Client: The target is Sm protein F: MSIPVNPKPFLNNLTGKTVVVKLKWGMEYKGFLVSVDSYMNLQLANTEEYIDGQFTGSLGEILIRCNNVLYLRGVPEDEEIEDAERD

The starting antibody Fv is: VH: QVQLVQSGAEVKKPGASVKVSCKGSGYSITNQAIHWVRQAPGQRLEWIGEIRPYIDLIRYNQKFKGRVTLTVDISASTAYMELSSLRSEDTAVYYCARYLGKKPYFDIWGQGTLVTVSS VL: DVVMTQSPLSLPVTPGEPASISCRSSQSLLHINGKNLLNWYLQKPGQSPQLLIYGASNRFSGVPDRFSGSGSGTDFTLKISRVEAEDVGVYYCMQAFESPLTFGQGTKVEIK

Structure prediction before any mutation:
Amino acid sequence: MSIPVNPKPFLNNLTGKTVVVKLKWGMEYKGFLVSVDSYMNLQLANTEEYIDGQFTGSLGEILIRCNNVLYLRGVPEDEEIEDAERD
Amino acid sequence: QVQLVQSGAEVKKPGASVKVSCKGSGYSITNQAIHWVRQAPGQRLEWIGEIRPYIDLIRYNQKFKGRVTLTVDISASTAYMELSSLRSEDTAVYYCARYLGKKPYFDIWGQGTLVTVSS
Amino acid sequence: DVVMTQSPLSLPVTPGEPASISCRSSQSLLHINGKNLLNWYLQKPGQSPQLLIYGASNRFSGVPDRFSGSGSGTDFTLKISRVEAEDVGVYYCMQAFESPLTFGQGTKVEIK
């Protein structure tokens, strides 16, 4: 078994976890990372929108096109999924 | 100057469809949420739905479910709202409005498109 | 759906006098982060709506300081300290808290 050496394995490791996706346009989306496709587009569920740190609405399921992403991170402050994984 | 420019007034018969365009001038609409709102004569503003192409999101007011379709032509920087199976009560001014992603409000509105449904 | 209720629905004013418009929502518009997702729009005769106040109390760019918004949760107020002739039109509150987005009935402000 060879181990992949590209950035897609990092994104795949976040699949099934709550993430925050910051867009180049200023919005942030917090949601459950359902899948990452071959073009690095991100499918989120239970998604909340935040602007300037402020909740602006719930969007449910969305697909974020990769060209709009500034960065993406796991949610260490909201570690319920990560805590369940420890358990 | 940033503007939303809508297509002209339309007169339709009951049962027909109408497609209203909303073109972004001075910026691209592909990274913005475009909302559609209508106002029948003497009535309050009524939200129809929204399209956000950058997150593949289309949401409709359930009142219009099955009759409204929202689309975006990215290369033309133009959003469209199509309303089918028109009835006389669909006579209204239809607006598109920009939802700026940095603040939760409609900061730019199109000039409005009067759609008249009459026999 | 969140029901937005405005009062009064008609508000004749003498120029230079104050005006006050109430808006009530059927549920709280206050997010846990302390922001109220309530906006005020003015639709002048023959025009598209224009934004006046966002987040209950923040004046949009270019809006005169005679306009102010206040309130939180379910009860909100728009005040005009001195009504001018250009302020005539229909004022709407709108909630941006959840889908579908909903507007109040409108308050028609006119010069008597």
């Amino acid at each position: 078994m060879s181990i992949p050496v590209n950035p897609k394995p990092f994104l795949n490791n976040l699949t099934g976890k709550t993430v925050v996706v910051k867009l180049k346009w200023g919005m942030e989306y917090k949601g459950f990372l359902v899948s990452v496709d071959s073009y690095m587009n991100l499918q989120l569920a239970n998604t909340e929108e935040y602007i300037d740190g402020q909740f602006t609405g719930s969007l449910g399921e969305i697909l974020i096109r990769c060209n709009n992403v500034l960065y993406l991170r796991g949610v260490p402050e909201d570690e319920e999924i990560e805590d369940a994984e420890r358990d | 100057q940033v503007q939303l420019v809508q297509s002209g007034a339309e007169v339709k018969k009951p049962g027909a469809s109408v497609k209203v365009s909303c073109k972004g001038s001075g910026y691209s609409i592909t990274n913005q949420a475009i909302h559609w709102v209508r106002q029948a004569p003497g009535q309050r503003l009524e939200w129809i739905g929204e399209i956000r192409p950058y997150i593949d999101l289309i949401r409709y007011n359930q009142k219009f479910k099955g009759r409204v379709t929202l689309t975006v032509d990215i290369s033309a920087s133009t959003a469209y709202m199509e309303l089918s199976s028109l009835r006389s009560e669909d006579t209204a001014v239809y607006y598109c409005a920009r939802y700026l992603g940095k603040k939760p409000y409609f900061d730019i509105w199109g000039q409005g498109t009067l759609v008249t449904v009459s026999s | 759906d969140v029901v937005m209720t405005q009062s009064p629905l008609s508000l004749p004013v003498t120029p230079g006098e104050p005006a006050s418009i109430s808006c009530r929502s059927s549920q709280s518009l206050l997010h846990i982060n302390g922001k109220n997702l309530l906006n005020w729009y003015l639709q002048k005769p023959g025009q598209s709506p224009q934004l006046l106040i966002y987040g209950a109390s923040n004046r949009f760019s270019g809006v005169p300081d005679r306009f102010s918004g206040s309130g939180s949760g379910t009860d909100f107020t728009l005040k005009i300290s001195r009504v001018e002739a250009e302020d005539v039109g229909v004022y709407y509150c709108m909630q941006a808290f959840e889908s579908p987005l909903t507007f109040g009935q409108g308050t028609k402000v006119e010069i008597k």

Where do they meet?

Consultant: Mostly along the target's strands. Heavy-chain CDR-H2 covers a hydrophobic patch including target Leu23, Met27 and Ile62, and forms salt bridges with target Glu49 and Arg65. CDR-H3 and the light chain meet the target stretch from Asp52 to Thr56. Numbering is sequential along each chain. All structures and binding effects here are computed predictions, not experimental findings.

Client: What does heavy-chain R59K do?

Consultant: Predicted binding is reduced. In CDR-H2, Arg59 hydrogen-bonds to the backbone of target Ser58 and rests against target Leu59. The mutant has no reliable pose, so I can only infer that lysine lacks the necessary reach or hydrogen-bonding geometry.

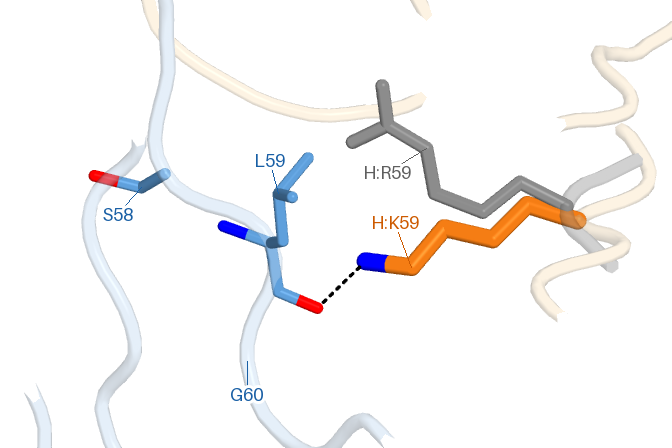
Heavy-chain R59K, with the old side chain gray, the new one orange and target Ser58, Leu59 and Gly60 blue. Here and below, any dashes link polar atoms that lie close in one sampled model; the description keeps to bonds found in a majority of the models.

Client: And heavy-chain D56N?

Consultant: It is predicted to be damaging. This CDR-H2 aspartate touches target Leu63 and forms a salt bridge with target Arg65. Losing the charge may matter in this setting, but the mutant cannot be placed with confidence.

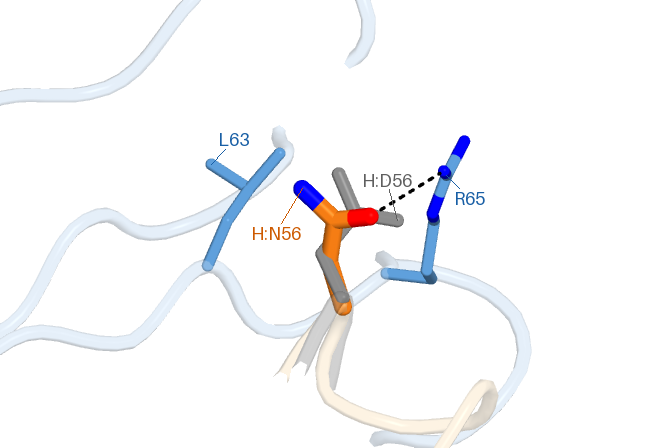
Heavy-chain D56N beside target Leu63 and Arg65.

Client: What about heavy-chain Y54F?

Consultant: Predicted binding is improved, and this mutant becomes the incumbent. Tyr54 in CDR-H2 lies against target Leu23 and Met27, with backbone hydrogen bonds to target Arg65 and Asn68. The pose shifts: Phe54 meets target Trp25, which heavy-chain Asn31 leaves, and heavy-chain Ile55 trades target Tyr29 and Ile62 for Leu23 and Asn68. Removing the hydroxyl may let the loop settle into better hydrophobic packing.

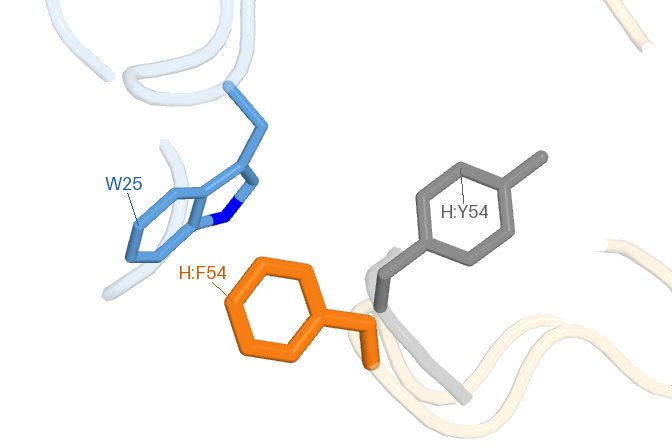
Heavy-chain Y54F by target Trp25, with the old binder laid onto the new pose.

Client: How does heavy-chain D56R fare?

Consultant: Predicted binding is greatly reduced. The incumbent's Asp56 still pairs with target Arg65, so the edit plausibly replaces attraction with repulsion between two positive charges. There is no dependable pose to confirm that.

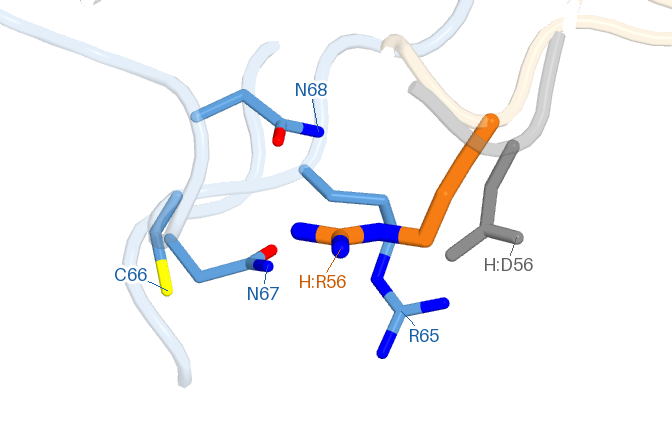
Heavy-chain D56R laid onto the earlier pose, with target Arg65 through Asn68.

Client: And light-chain A96V?

Consultant: It is predicted to be severely damaging. Ala96 in CDR-L3 only grazes target Thr56 and Gly57. A branched side chain may crowd the interface or disturb the loop, though the mutant's placement is uncertain.

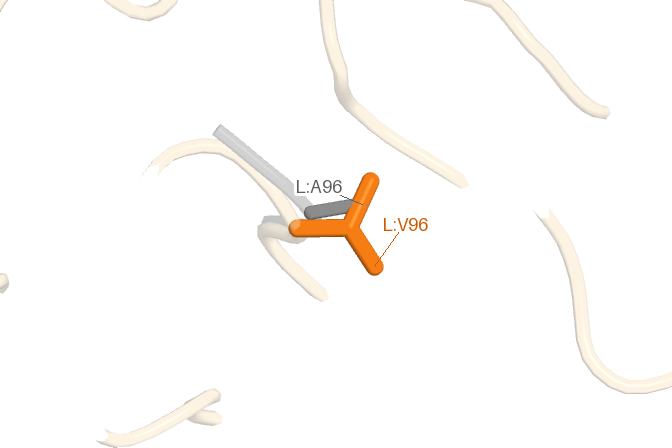
Light-chain A96V laid onto the earlier pose, with no target residue close enough to draw.

Client: What happens with light-chain L37Y?

Consultant: Predicted binding is greatly improved, making this the incumbent. Leu37 in CDR-L1 contacts target Phe55 and Thr56. Tyrosine packs against that same Phe55 and hydrogen-bonds to its backbone, although light-chain His31 loses its contacts with target Tyr50. Combining an aromatic ring with a hydrogen bond may explain the gain.

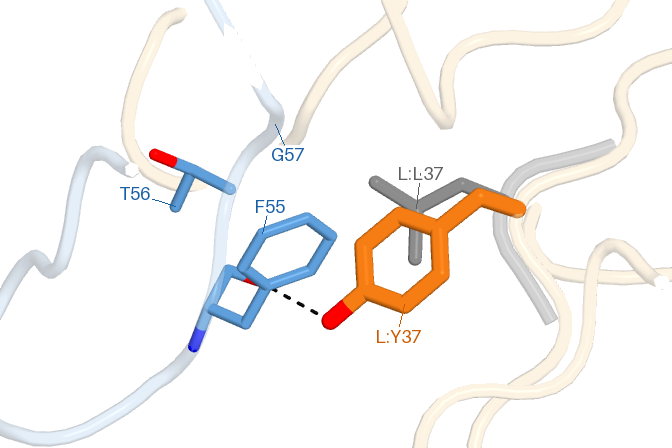
Light-chain L37Y with target Phe55, Thr56 and Gly57.

Client: What about heavy-chain R52K/I55H?

Consultant: The pair is predicted to be damaging. In CDR-H2, Lys52 keeps arginine's salt bridge to target Glu49 and adds a hydrogen bond to target Tyr29. His55 gains target Trp25 but gives up isoleucine's packing with target Leu23 and Asn68. Heavy-chain Arg59 also loses its hydrogen bond to target Leu59. Histidine may suit the hydrophobic patch less well, but neither edit is isolated.

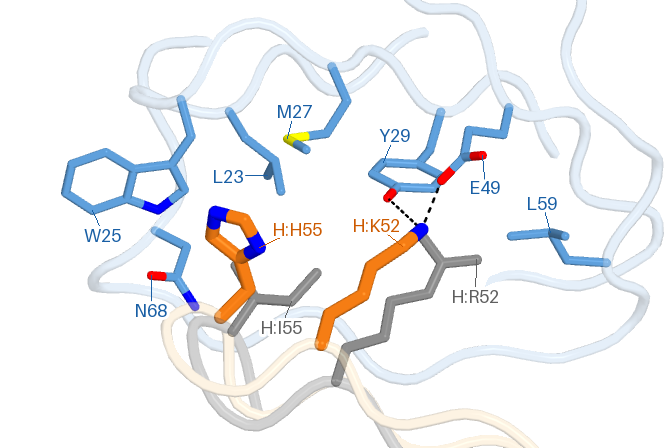
Heavy-chain R52K/I55H among target residues including Leu23, Trp25, Tyr29 and Glu49.

Client: And light-chain S99G?

Consultant: Predicted binding is essentially unchanged, so the incumbent stays. This CDR-L3 position loses contact with target Leu59 but keeps its backbone-to-backbone hydrogen bond with target Ser58, which needs no side chain.

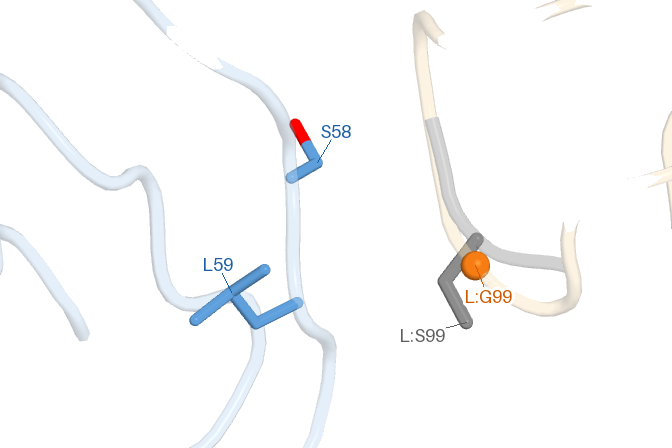
Light-chain S99G beside target Ser58 and Leu59.

Client: How does light-chain I32K/Y37L compare?

Consultant: It is predicted to be tolerated, but is not carried forward. Neither residue at CDR-L1 position 32 steadily contacts the target. Leu37 touches target Phe55 and Thr56 without tyrosine's hydrogen bond. Given the earlier gain from tyrosine, Lys32 may compensate, but the contacts do not explain how.

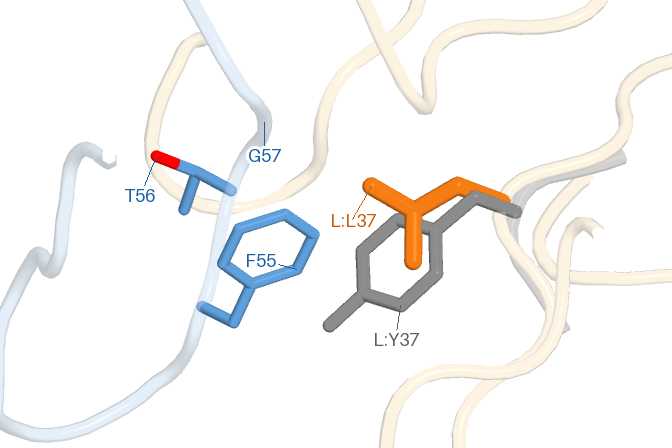
Light-chain Y37L with target Phe55, Thr56 and Gly57.

Client: What about heavy-chain K102D with light-chain Y37T?

Consultant: Predicted binding is sharply reduced. Lys102 in CDR-H3 lies against target Ile51 and forms a salt bridge with target Asp52, whereas aspartate hardly reaches either. Light-chain Thr37 still touches target Phe55 but loses the hydrogen bond, and the pose shifts, rearranging CDR-H2. Repulsion between the aspartates is a plausible contributor, though the two edits cannot be separated.

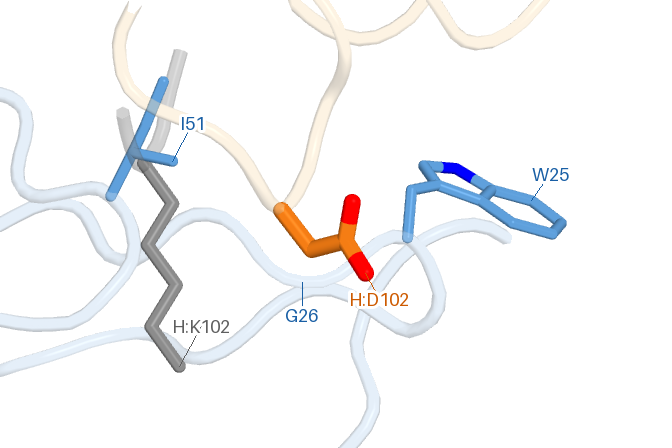
Heavy-chain K102D near target Trp25, Gly26 and Ile51, with the old binder laid onto the new pose.

Client: And heavy-chain F54P with light-chain H31Y?

Consultant: Together they are predicted to be damaging. Heavy-chain Pro54 still meets target Trp25, while Tyr31 in CDR-L1 keeps histidine's contact with target Phe55 and adds a hydrogen bond to target Tyr50. These contacts leave the loss unexplained, though proline might constrain its loop unfavorably.

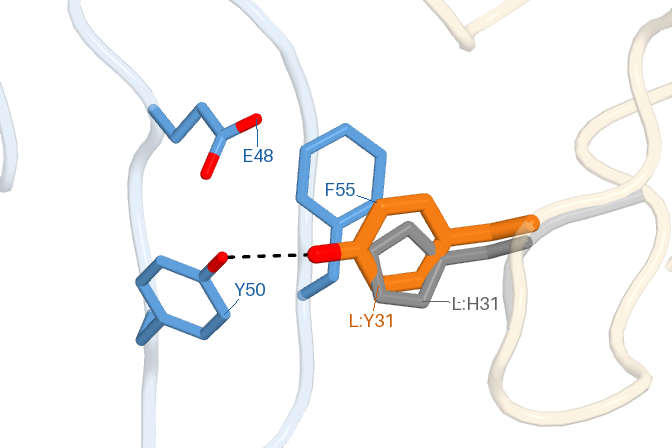
Light-chain H31Y with target Glu48, Tyr50 and Phe55.

Client: What does heavy-chain P104V with light-chain E98D do?

Consultant: This mutant is predicted to be advantageous and becomes the incumbent. In CDR-H3, Val104 packs against target Thr56, which proline only brushes. In CDR-L3, either acidic residue at 98 just skims target Ser58. Valine's fuller packing is a possible reason, but the gain belongs to the pair.

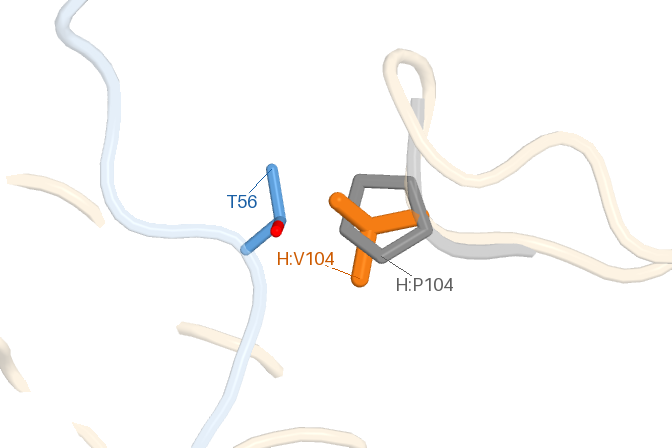
Heavy-chain P104V beside target Thr56.

Client: And light-chain D98R?

Consultant: Predicted binding is about the same, and Asp98 stays. Arginine makes fuller contact with target Ser58 without evident benefit, suggesting that charge matters little here.

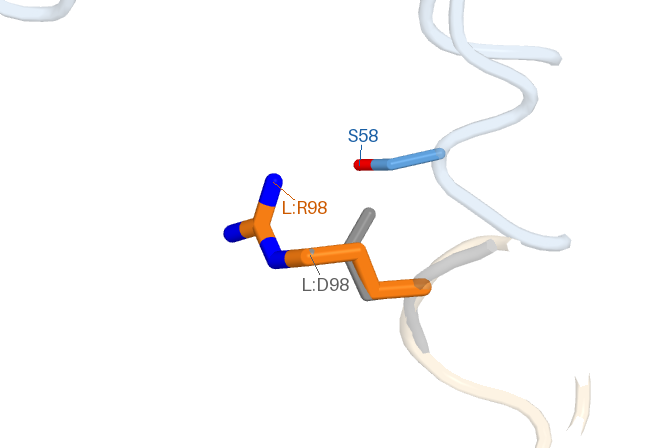
Light-chain D98R beside target Ser58.

Client: How about heavy-chain D56N/L57Q?

Consultant: Predicted binding is reduced. Asp56 now only grazes target Arg65, as does asparagine. Next door in CDR-H2, Gln57 exchanges leucine's packing against target Ile62 for a hydrogen bond to target Tyr29. That may be a poor trade, but D56N alone is predicted to be damaging in the starting design, so either edit could contribute.

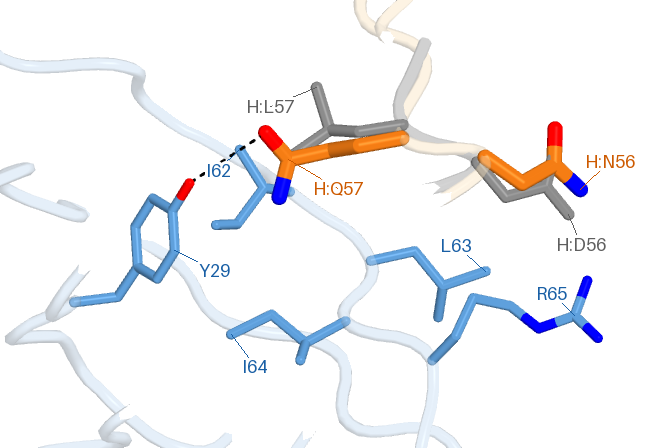
Heavy-chain D56N/L57Q with target Tyr29 and Ile62 through Arg65.

Client: And heavy-chain D56Y?

Consultant: It is predicted to be tolerated, leaving the incumbent in place. Both side chains make only marginal contact with target Arg65. With the salt bridge already absent, a negative charge here appears dispensable.

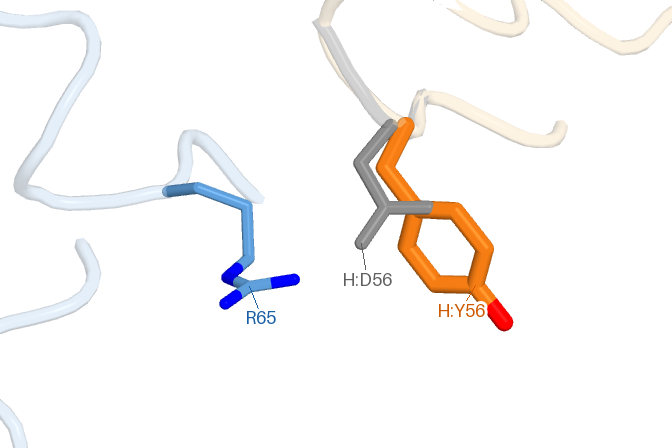
Heavy-chain D56Y beside target Arg65.

Client: What about light-chain F97Y?

Consultant: Predicted binding is effectively unchanged, so Phe97 stays. Both CDR-L3 residues lie against target Phe55 and make a backbone-to-backbone hydrogen bond with target Ser58. The hydroxyl seems to add nothing.

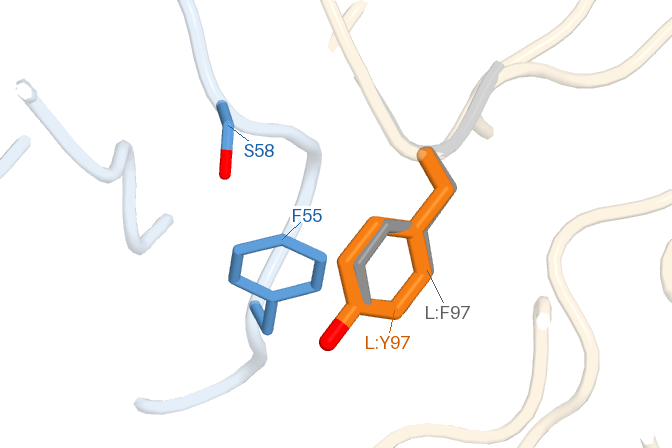
Light-chain F97Y with target Phe55 and Ser58.

Client: And light-chain H31L?

Consultant: The edit is predicted to be damaging. Histidine and leucine both contact target Phe55, so the contacts give no clear reason. Histidine's flat ring or its polarity may fit better.

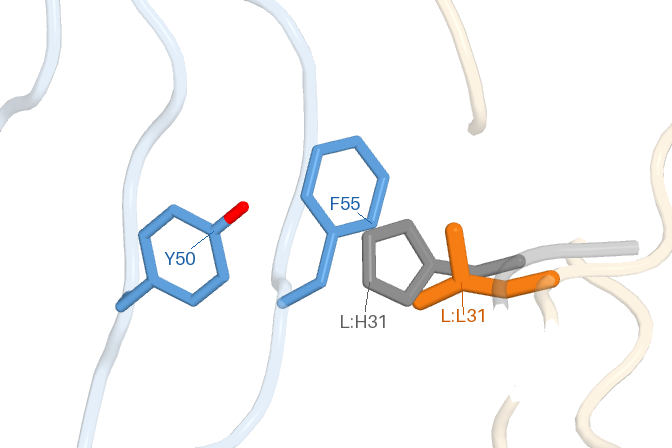
Light-chain H31L with target Tyr50 and Phe55.

Client: Which design comes out best overall?

Consultant: The one carrying heavy-chain Y54F/P104V and light-chain L37Y/E98D. Its predicted binding is greatly improved over the start, and its interface is modelled with confidence.

Its sequence is: VH: QVQLVQSGAEVKKPGASVKVSCKGSGYSITNQAIHWVRQAPGQRLEWIGEIRPFIDLIRYNQKFKGRVTLTVDISASTAYMELSSLRSEDTAVYYCARYLGKKVYFDIWGQGTLVTVSS VL: DVVMTQSPLSLPVTPGEPASISCRSSQSLLHINGKNYLNWYLQKPGQSPQLLIYGASNRFSGVPDRFSGSGSGTDFTLKISRVEAEDVGVYYCMQAFDSPLTFGQGTKVEIK

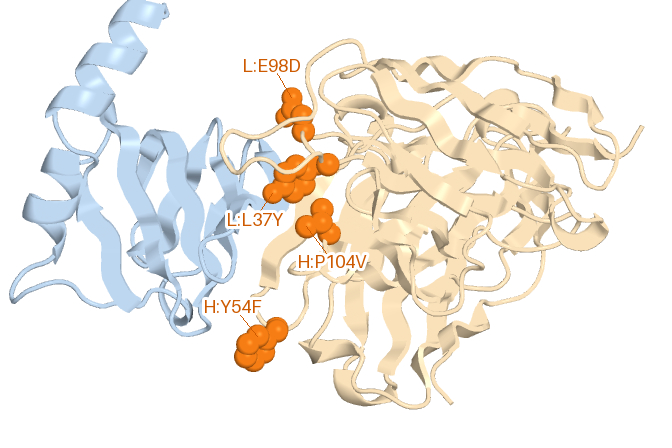
The whole final complex, with the target pale blue, the binder pale orange and side chains that differ from the start as orange spheres.

Client: So what does this target want from a binder?

Consultant: On the heavy chain, the predictions favor hydrophobic packing: Phe54 on target Trp25, Ile55 on target Leu23 and Met27, Leu57 on target Ile62, and Val104 on target Thr56. Around these they favor positive side chains, with Arg52 and Lys102 pairing with target Glu49 and Asp52, and Arg59 reaching the backbone of target Leu59. Of these positions, only 54 and 59 are tested by single edits.

On the light chain, they favor the rings of His31, Tyr37 and Phe97 around target Phe55, plus backbone hydrogen bonds from positions 97 and 99 to target Ser58. Position 98 accepts either charge.

They disfavor lysine at heavy-chain 59, valine at light-chain 96 and leucine at light-chain 31. They also argue against arginine or asparagine at heavy-chain 56, although tyrosine is tolerated there, and, less certainly, against an acid facing target Asp52.